# Side-chain changes in a nanobody against a bacterial UPF0033 domain-containing protein

The starting design was a 121-residue nanobody, modelled with all three complementarity-determining regions (CDRs) resting against the strands and a neighbouring loop of a bacterial UPF0033 domain-containing protein. Every structure, and every verdict on whether a change raised, lowered or preserved binding, came from computation rather than measurement.

Target sequence: MNGQSEAQGPPNECFDSSCPREAGEHEDRYPDAEWDAGDMGCGELVMHLRLRLKPMRPGQLFKLIARDPGAREDLPAWCRLTGHRLVYADHPVYIFARREE

Starting nanobody: QLQLVESGGGLVQAGGSMRLSCAASGTIIRFFMGWHRQAPGKQRELVARILVDVARYDDSVKGRFTISRDNTKNTVYLQMNSLKVEDTAVYYCAAADPRRGGVYLDSYEYWGQGTQVTVSS

Predicted structure:
């Protein structure tokens, strides 16, 4: 016995040809990428961060959640070393702009 | 609690220019600010966004539109040049707090009521 459809059909998804952004809604995301690193220590964290930023295009924004208390000092220092720009810093939230190559 | 009010829309000929303003009821200095638009029968789309001084644009408007902000006036602008009929839409100002939205990347929580832009040929 089917249950009643209590709503007018599900909302149309935007994956048909009439949708201007088919599977690309996540590609229009703000920021361009993000990662929740949890409590990862800063040594391991910056290694992963470098790898995640490397394929990004210059000027793209990367949002990081980093709960290691050392991140407050280490991430700004890492940006000065690597040239990535720290656009936003309010622990545990950090946003980077991918450096120019 | 942040309130956003758009202004500056109206009717303009194709090829013309128009500047939209978004007045905020409070400081916007640390917010992601964005302009979105929704044309009749279409889904809402991001047009431009800015965090601090880093701006990004949808490909359809690159080189024609410029987002900017004046933090002393708590106002965001969208300068639209070389307007086309397909730019006709309701334009919305939106704001996102970078501290929120940890699960979803698209976290605009505050929206204006919109301003109509109509581009005639």
């Amino acid at each position: 016995m089917n249950g009643q459809s209590e709503a007018q059909g599900p909302p149309n998804e935007c994956f048909d040809s009439s949708c201007p952004r088919e599977a690309g809604e996540h590609e229009d995301r703000y920021p361009d990428a993000e990662w929740d690193a949890g409590d990862m220590g800063c040594g391991e964290l910056v290694m992963h961060l470098r790898l995640r930023l490397k394929p990004m295009r210059p000027g793209q924004l990367f949002k990081l959640i980093a709960r290691d208390p050392g991140a407050r000092e280490d991430l700004p220092a890492w940006c000065r070393l690597t040239g990535h720009r720290l656009v936003y810093a309010d622990h545990p939230v950090y946003i980077f702009a991918r450096r120019e190559e | 609690q942040l309130q956003l009010v758009e202004s500056g829309g109206g009717l303009v000929q194709a090829g013309g220019s128009m500047r939209l303003s978004c007045a905020a009821s409070g400081t916007i200095i640390r917010f992601f600010m964005g302009w979105h638009r929704q044309a009749p029968g279409k889904q809402r789309e991001l047009v431009a966004r800015i965090l601090v001084d880093v701006a990004r644009y949808d490909d359809s408007v690159k080189g024609r539109f410029t987002i900017s902000r004046d933090n002393t006036k708590n106002t965001v602008y969208l300068q639209m040049n070389s307007l086309k009929v397909e730019d006709t839409a309701v334009y919305y100002c939106a704001a996102a707090d970078p501290r929120r939205g940890g699960v979803y990347l698209d976290s605009y929580e505050y929206w204006g009521q919109g301003t109509q832009v109509t581009v005639s040929s």

Numbering runs sequentially along each chain, without an antibody scheme. The target's strands offered a hydrophobic patch of Leu61, Val87, Tyr88 and Ile95. The binder covered it with Arg30 and Phe32 of CDR1, Leu51, Val52 and Val54 of CDR2, and Pro98 of CDR3. In the target's loop, Tyr30 lay against binder Phe32, Arg49, Ala96 and Tyr108. Salt bridges joined binder Arg49 and Arg56 to target Asp32, binder Asp53 to target Arg85, and binder Arg99 to target Asp90.

## P98S

P98S, in CDR3, was predicted to weaken binding greatly. The proline had rested against target Tyr88 while its backbone hydrogen-bonded to target Lys63. With serine, the complex could not be modelled reliably. A small polar side chain was probably a poor partner for the aromatic ring, and the starting design was kept.

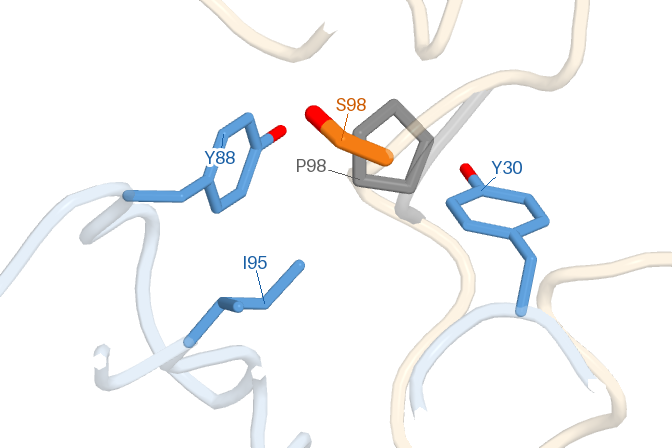
P98S beside target Tyr30, Tyr88 and Ile95, with the old side chain gray, the new one orange and target residues blue. Each close-up shows one of several predicted models, with close polar atoms joined by dashes; the discussion ignores those that don't recur across predictions.

## R49E, V54T, G101K and G102S

Computed binding went down with R49E and V54T in CDR2 plus G101K and G102S in CDR3, and the binder's placement became uncertain. Glutamate reversed the charge facing target Asp32, while threonine added a hydroxyl where valine had met target Leu61 and Val87. Either could have been costly. The two glycines had only grazed the target.

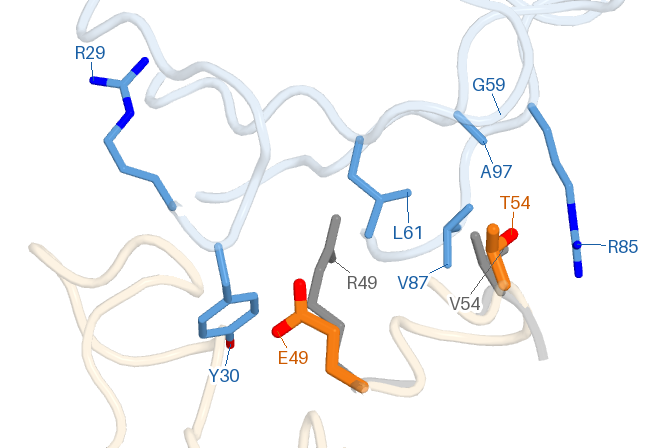
V54T and R49E with target Tyr30, Leu61, Arg85 and Val87.

## A55T, P98V, L105G and D106G

The variant carrying A55T in CDR2 and P98V, L105G and D106G in CDR3 was predicted to bind better, becoming the best design so far. Binder Val98 kept proline's contacts and also reached target Ile95, a good match for its branched hydrocarbon. Two previously unengaged positions now met target Asp28, Gly105 lightly and Gly106 through a backbone hydrogen bond. Removing the binder's aspartate may have eased this approach to an acidic residue.

Binder Thr55 made no lasting contact, and Arg99 lost some contact with target Asp90 and His91 as the nanobody shifted. All four changes were carried forward, their separate contributions unknown.

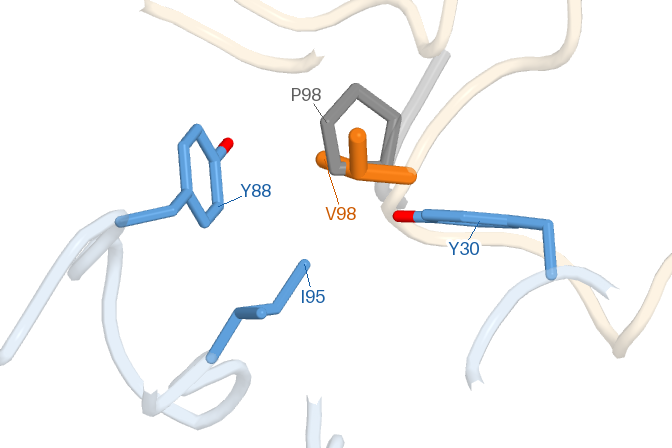
P98V with target Tyr30, Tyr88 and Ile95.

## R30Y and D53L

R30Y in CDR1 together with D53L in CDR2 was strongly disfavored by the calculation, which found no dependable arrangement. Binder Arg30 had leaned on target Tyr88, and binder Asp53 had paired with target Arg85. Leucine cannot form that salt bridge, a plausible cost, although the new tyrosine may also have contributed.

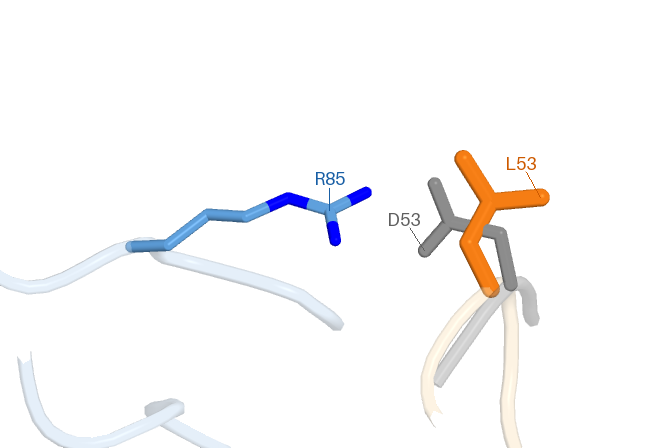
D53L beside target Arg85.

## R56K, V98E, R99Q and G106K

Combining R56K in CDR2 with V98E, R99Q and G106K in CDR3 was predicted to be very harmful. No trustworthy complex emerged, but the old contacts suggested reasons. Glutamate brought charge to the hydrophobic site at target Tyr88 and Ile95, and glutamine removed the charge that had paired with target Asp90. The lysines replaced an arginine bridging to target Asp32 and a glycine bonded to target Asp28.

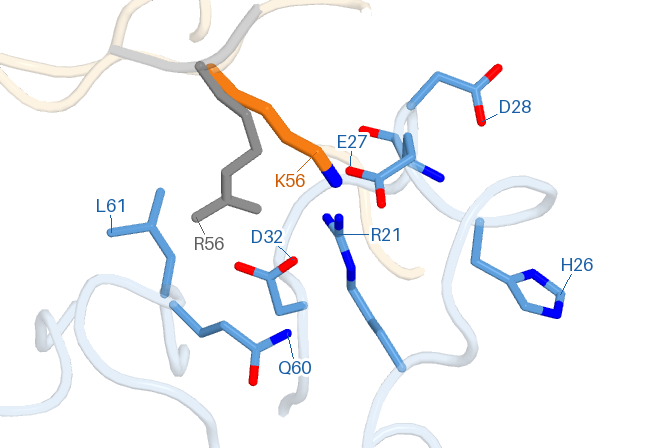
R56K with target Glu27, Asp28, Asp32 and Leu61.

## V52L

With V52L in CDR2, computed binding fell sharply. Valine had sat against target Val87, whereas the leucine variant could not be placed with confidence. Both side chains are hydrophobic, so the site probably depended on valine's shorter, beta-branched shape.

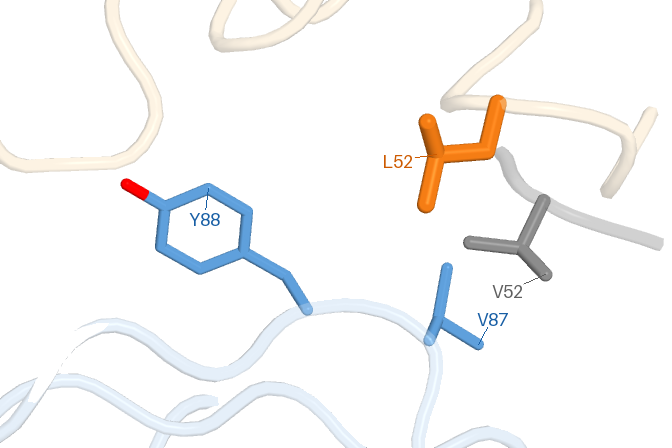
V52L beside target Val87 and Tyr88.

## D53Q and V103D

The pair D53Q and V103D was predicted to bind far worse, leaving the geometry unresolved. In CDR2, neutral glutamine could not preserve the salt bridge to target Arg85. In CDR3, Val103 had lain against target Tyr30 and shared a backbone hydrogen bond with it, and aspartate probably suited that ring less well. The two effects could not be separated.

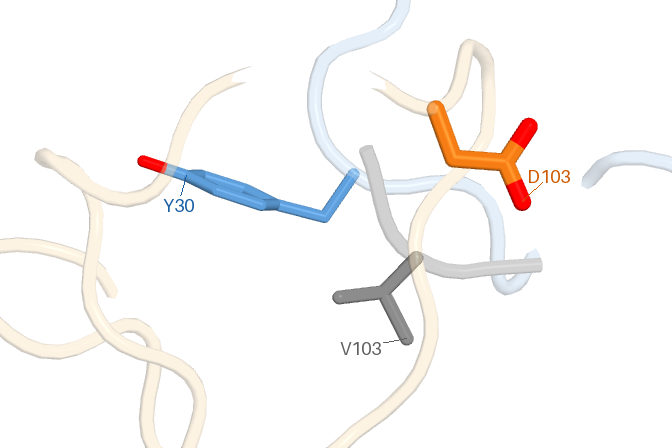
V103D beside target Tyr30.

## V54K

The calculation strongly disfavored V54K in CDR2 and yielded no reliable complex. Valine had covered target Leu61 and Val87. Lysine was probably too long and too costly to strip of water against these nonpolar side chains.

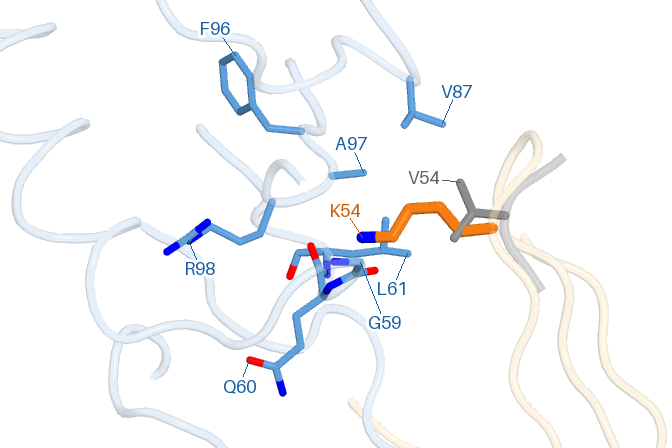
V54K with target Gly59, Gln60, Leu61 and Val87.

## G102S and Y108P

G102S and Y108P, both in CDR3, were predicted to strengthen binding greatly and were carried forward. Binder Tyr108 had by now lost steady contact with the target, but proline settled against target Tyr30. The nanobody shifted, bringing framework His36 and Leu46 against the same tyrosine, with His36 also hydrogen-bonding to it. Binder Ser102 only brushed target Glu34.

In exchange, binder Arg30 drew back from target Tyr88, and binder Arg49 and Val103 lost hydrogen bonds to the target loop's backbone. Better enclosure of target Tyr30 may have outweighed these losses, though neither change was tested alone.

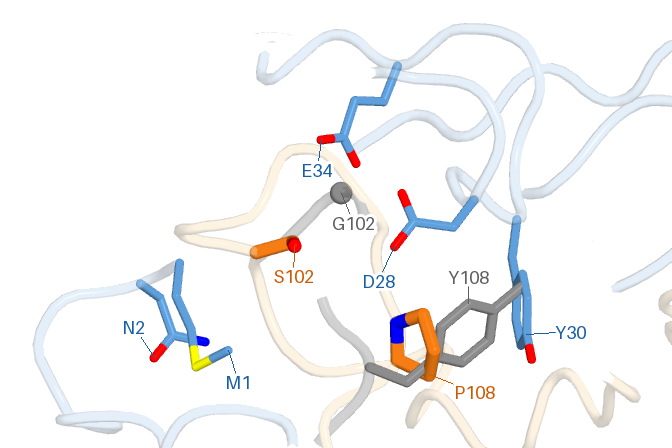
G102S and Y108P with target Asp28, Tyr30 and Glu34.

## F32M

F32M in CDR1 was predicted to be harmful. Methionine retained phenylalanine's contacts with target Tyr30 and Pro31 but exchanged target Ile95 for Leu61. In the shifted complex, binder Arg56 lost hydrogen bonds to the backbone of target Glu27 and Arg29 and approached the like-charged target Arg57. The rigid aromatic ring may have held the interface in better register.

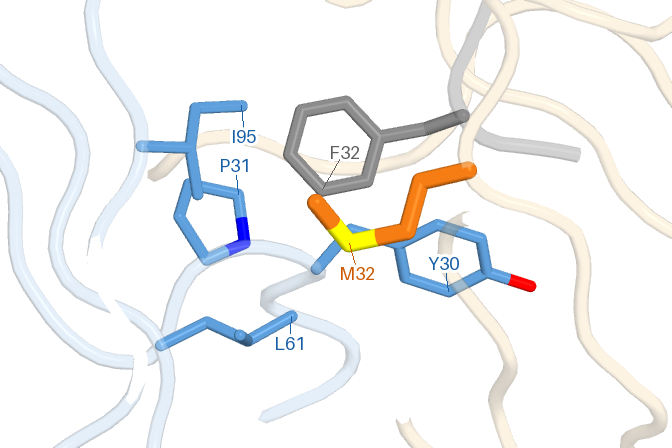
F32M with target Tyr30, Pro31, Leu61 and Ile95.

## D97T, G101H, S102Y and V103L

Computed binding declined with the CDR3 changes D97T, G101H, S102Y and V103L. Binder His101 gained a hydrogen bond to target Asp36 and binder Tyr102 lay against target Glu34, while the other two new residues made only glancing contact. However, the nanobody moved, losing contacts with target Glu27 and Asp28 and the backbone bond between its Gly106 and target Tyr30. The gains apparently did not repay the losses along that loop.

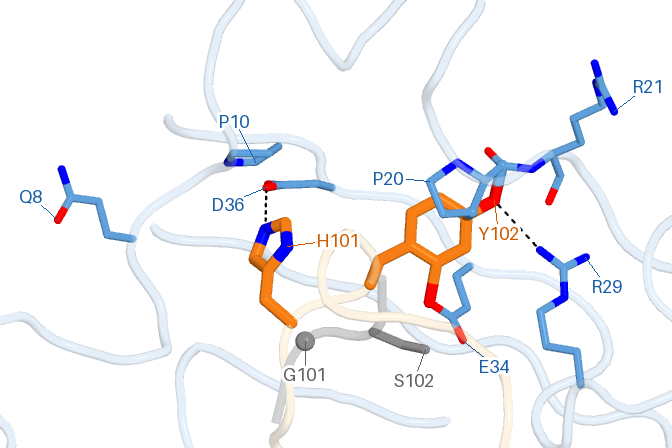
S102Y and G101H with target Pro20, Arg29, Glu34 and Asp36.

## V98I, S102E, V103M and G106M

Introducing V98I, S102E, V103M and G106M into CDR3 was predicted to weaken binding severely. Binder Ile98 kept valine's contacts, and Met106 kept the backbone bond to target Tyr30 while reaching target Pro31 and Glu34. Binder Glu102 and Met103 skimmed target Glu34, the former bringing like charges near each other. The nanobody shifted and its Arg56 lost bonds to the target backbone, but the contacts did not fully explain so large a drop.

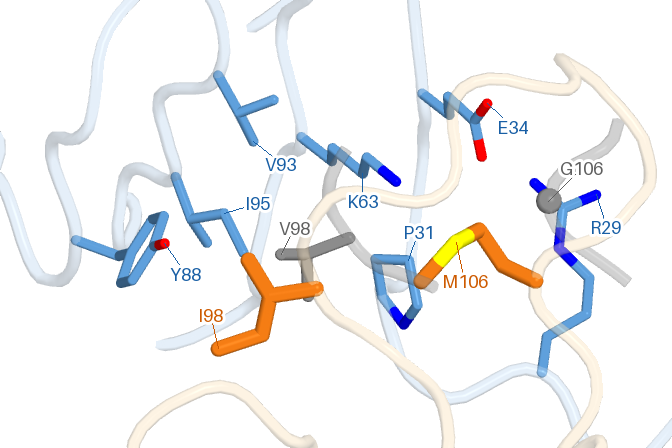
G106M and V98I with target Pro31, Glu34, Tyr88 and Ile95.

## A96L

A96L in CDR3 was predicted to be helpful and joined the best design so far. Both alanine and leucine contacted target Tyr30, and the nanobody adjusted its position without gaining new partners. The larger aliphatic side chain probably filled the space beside the ring more completely.

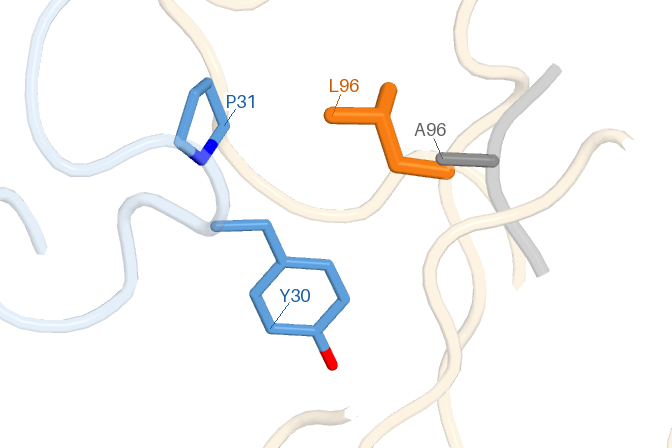
A96L beside target Tyr30 and Pro31.

## L96E and G106N

Computed binding dropped steeply with L96E and G106N in CDR3. Glutamate still met target Tyr30, but probably paid a price for placing charge where leucine had been. Asparagine lay against target Arg29 and lacked glycine's backbone bond to Tyr30. Binder Arg56 and Gly105 also lost their hydrogen bonds to target Arg29.

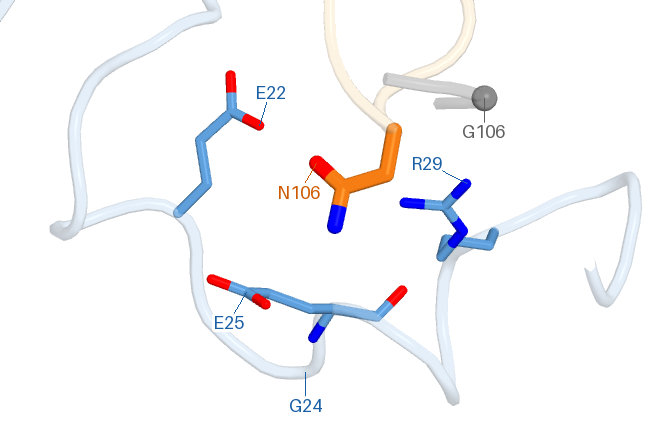
G106N with target Glu22, Gly24, Glu25 and Arg29.

## G101P

G101P in CDR3 was predicted to be harmless but offered no clear gain, so it was not kept. Glycine had scarcely reached target Glu34, and proline made no steady contact. Although binder Gly105 lost its bond to target Arg29, this peripheral position seemed to tolerate a stiffer backbone.

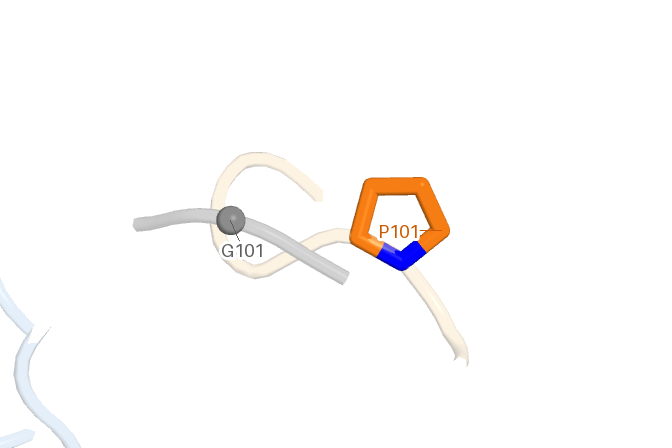
G101P, with no target residue close enough to be drawn.

## R30K, G34D, D53K and L96F

A variant with R30K, G34D, D53K and L96F, spanning all three CDRs, was predicted to bind far worse and had no well-defined placement. Binder Lys53 would be expected to repel target Arg85. Aspartate at binder position 34 and phenylalanine at 96 added charge and bulk near target Tyr30, whereas binder Arg30 had only grazed target Tyr88. No single cause could be assigned.

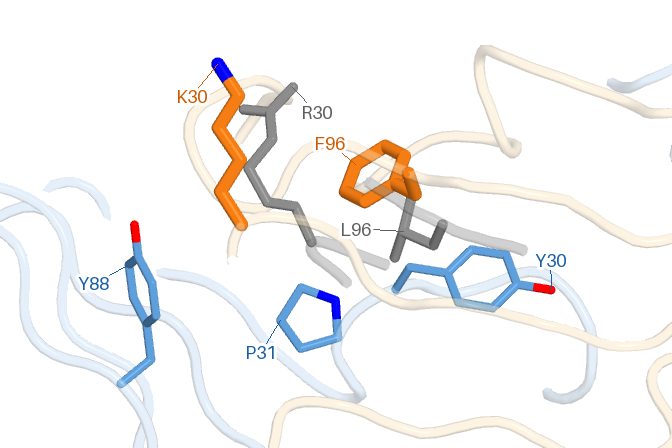
R30K and L96F with target Tyr30, Pro31 and Tyr88.

## V54S, L96F, V98M and R100D

V54S in CDR2 with L96F, V98M and R100D in CDR3 was heavily disfavored by the calculation. Serine hardly reached target Leu61 and Val87, and methionine kept the contacts with target Tyr88 and Ile95 but lost the backbone bond to Lys63. Binder Asp100 retained its own backbone bond to that lysine, and Phe96 added contact with target Pro31.

As the nanobody shifted, its Arg30 gained a salt bridge to target Asp90, but its Phe32 left target Ile95. Poorer coverage of the hydrophobic patch was one plausible explanation.

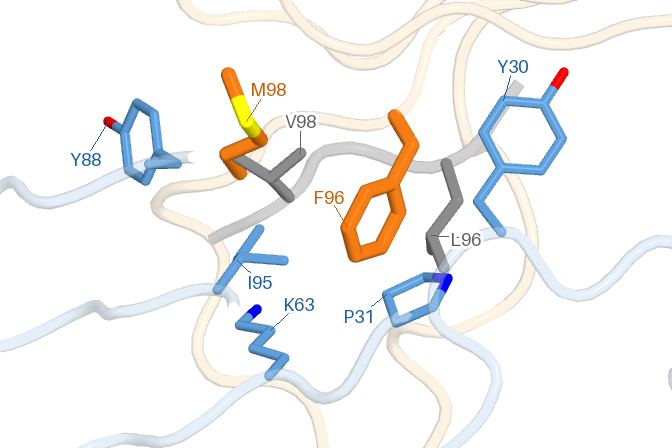
V98M and L96F with target Tyr30, Pro31, Lys63, Tyr88 and Ile95.

## R49G

R49G in CDR2 was predicted to be very harmful, and no credible complex was obtained. The arginine had paired with target Asp32, hydrogen-bonded to the backbone of target Tyr30, and lain against that tyrosine and target Leu61. Glycine removed both the charge and the long side chain, which probably explained the loss.

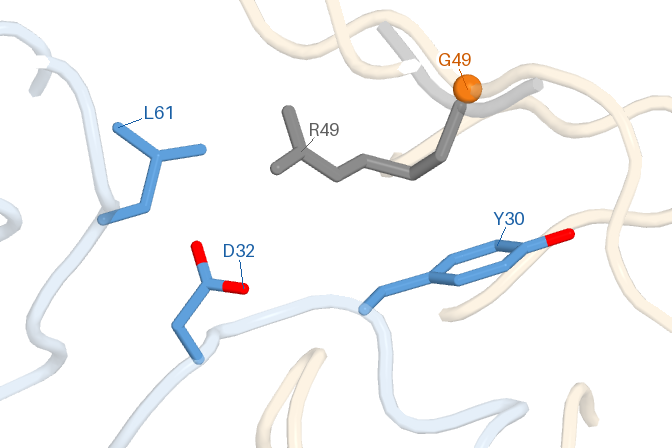
R49G with target Tyr30, Asp32 and Leu61.

## R99F and Y104R

Computed binding stayed about level with R99F and Y104R in CDR3, and the pair was not adopted. Phenylalanine gave up arginine's salt bridge and hydrogen bond to target Asp90 but rested against target Tyr88, Asp90 and Val93. Binder Arg30 and Val98 gained contacts nearby, so added packing may have offset the lost polar bonds. Binder position 104 had no lasting contact before or after.

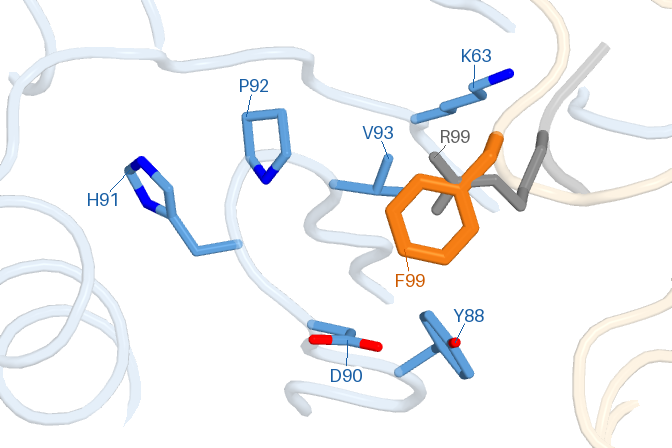
R99F with target Tyr88, Asp90, His91 and Val93.

## The final design and what the target wants

The best design overall carried A55T, A96L, P98V, G102S, L105G, D106G and Y108P, and was predicted to bind far better than the start, in a confidently modelled complex.

Final nanobody: QLQLVESGGGLVQAGGSMRLSCAASGTIIRFFMGWHRQAPGKQRELVARILVDVTRYDDSVKGRFTISRDNTKNTVYLQMNSLKVEDTAVYYCAALDVRRGSVYGGSPEYWGQGTQVTVSS

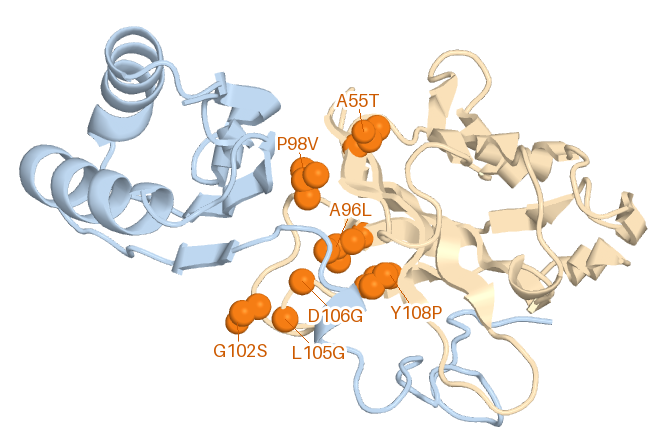
The whole final complex, with the target pale blue, the binder pale orange and the side chains that differ from the start as orange spheres.

The predictions favored a binder that surrounded target Tyr30, using aromatic Phe32, hydrogen-bonding His36, aliphatic Leu96 and compact Pro108. Glycines at binder positions 105 and 106 bonded to the same loop through their backbones, although they and Pro108 were only introduced alongside other changes. Over the target's hydrophobic strands, the favored design placed closely fitting nonpolar side chains: Leu51, Val52, Val54 and Val98. Its Arg49 and Arg56 complemented target Asp32, and its Asp53 complemented target Arg85. Binder positions 99, 101 and 104 tolerated some variation.

The calculation disfavored variants that put polar or charged residues at binder positions 54, 96 or 98, removed or reversed the charge at 49 or 53, or replaced Gly106, though much of that evidence came from combined changes. Even the conservative changes V52L and F32M lowered computed binding, suggesting that this surface required a matching shape as well as hydrophobicity.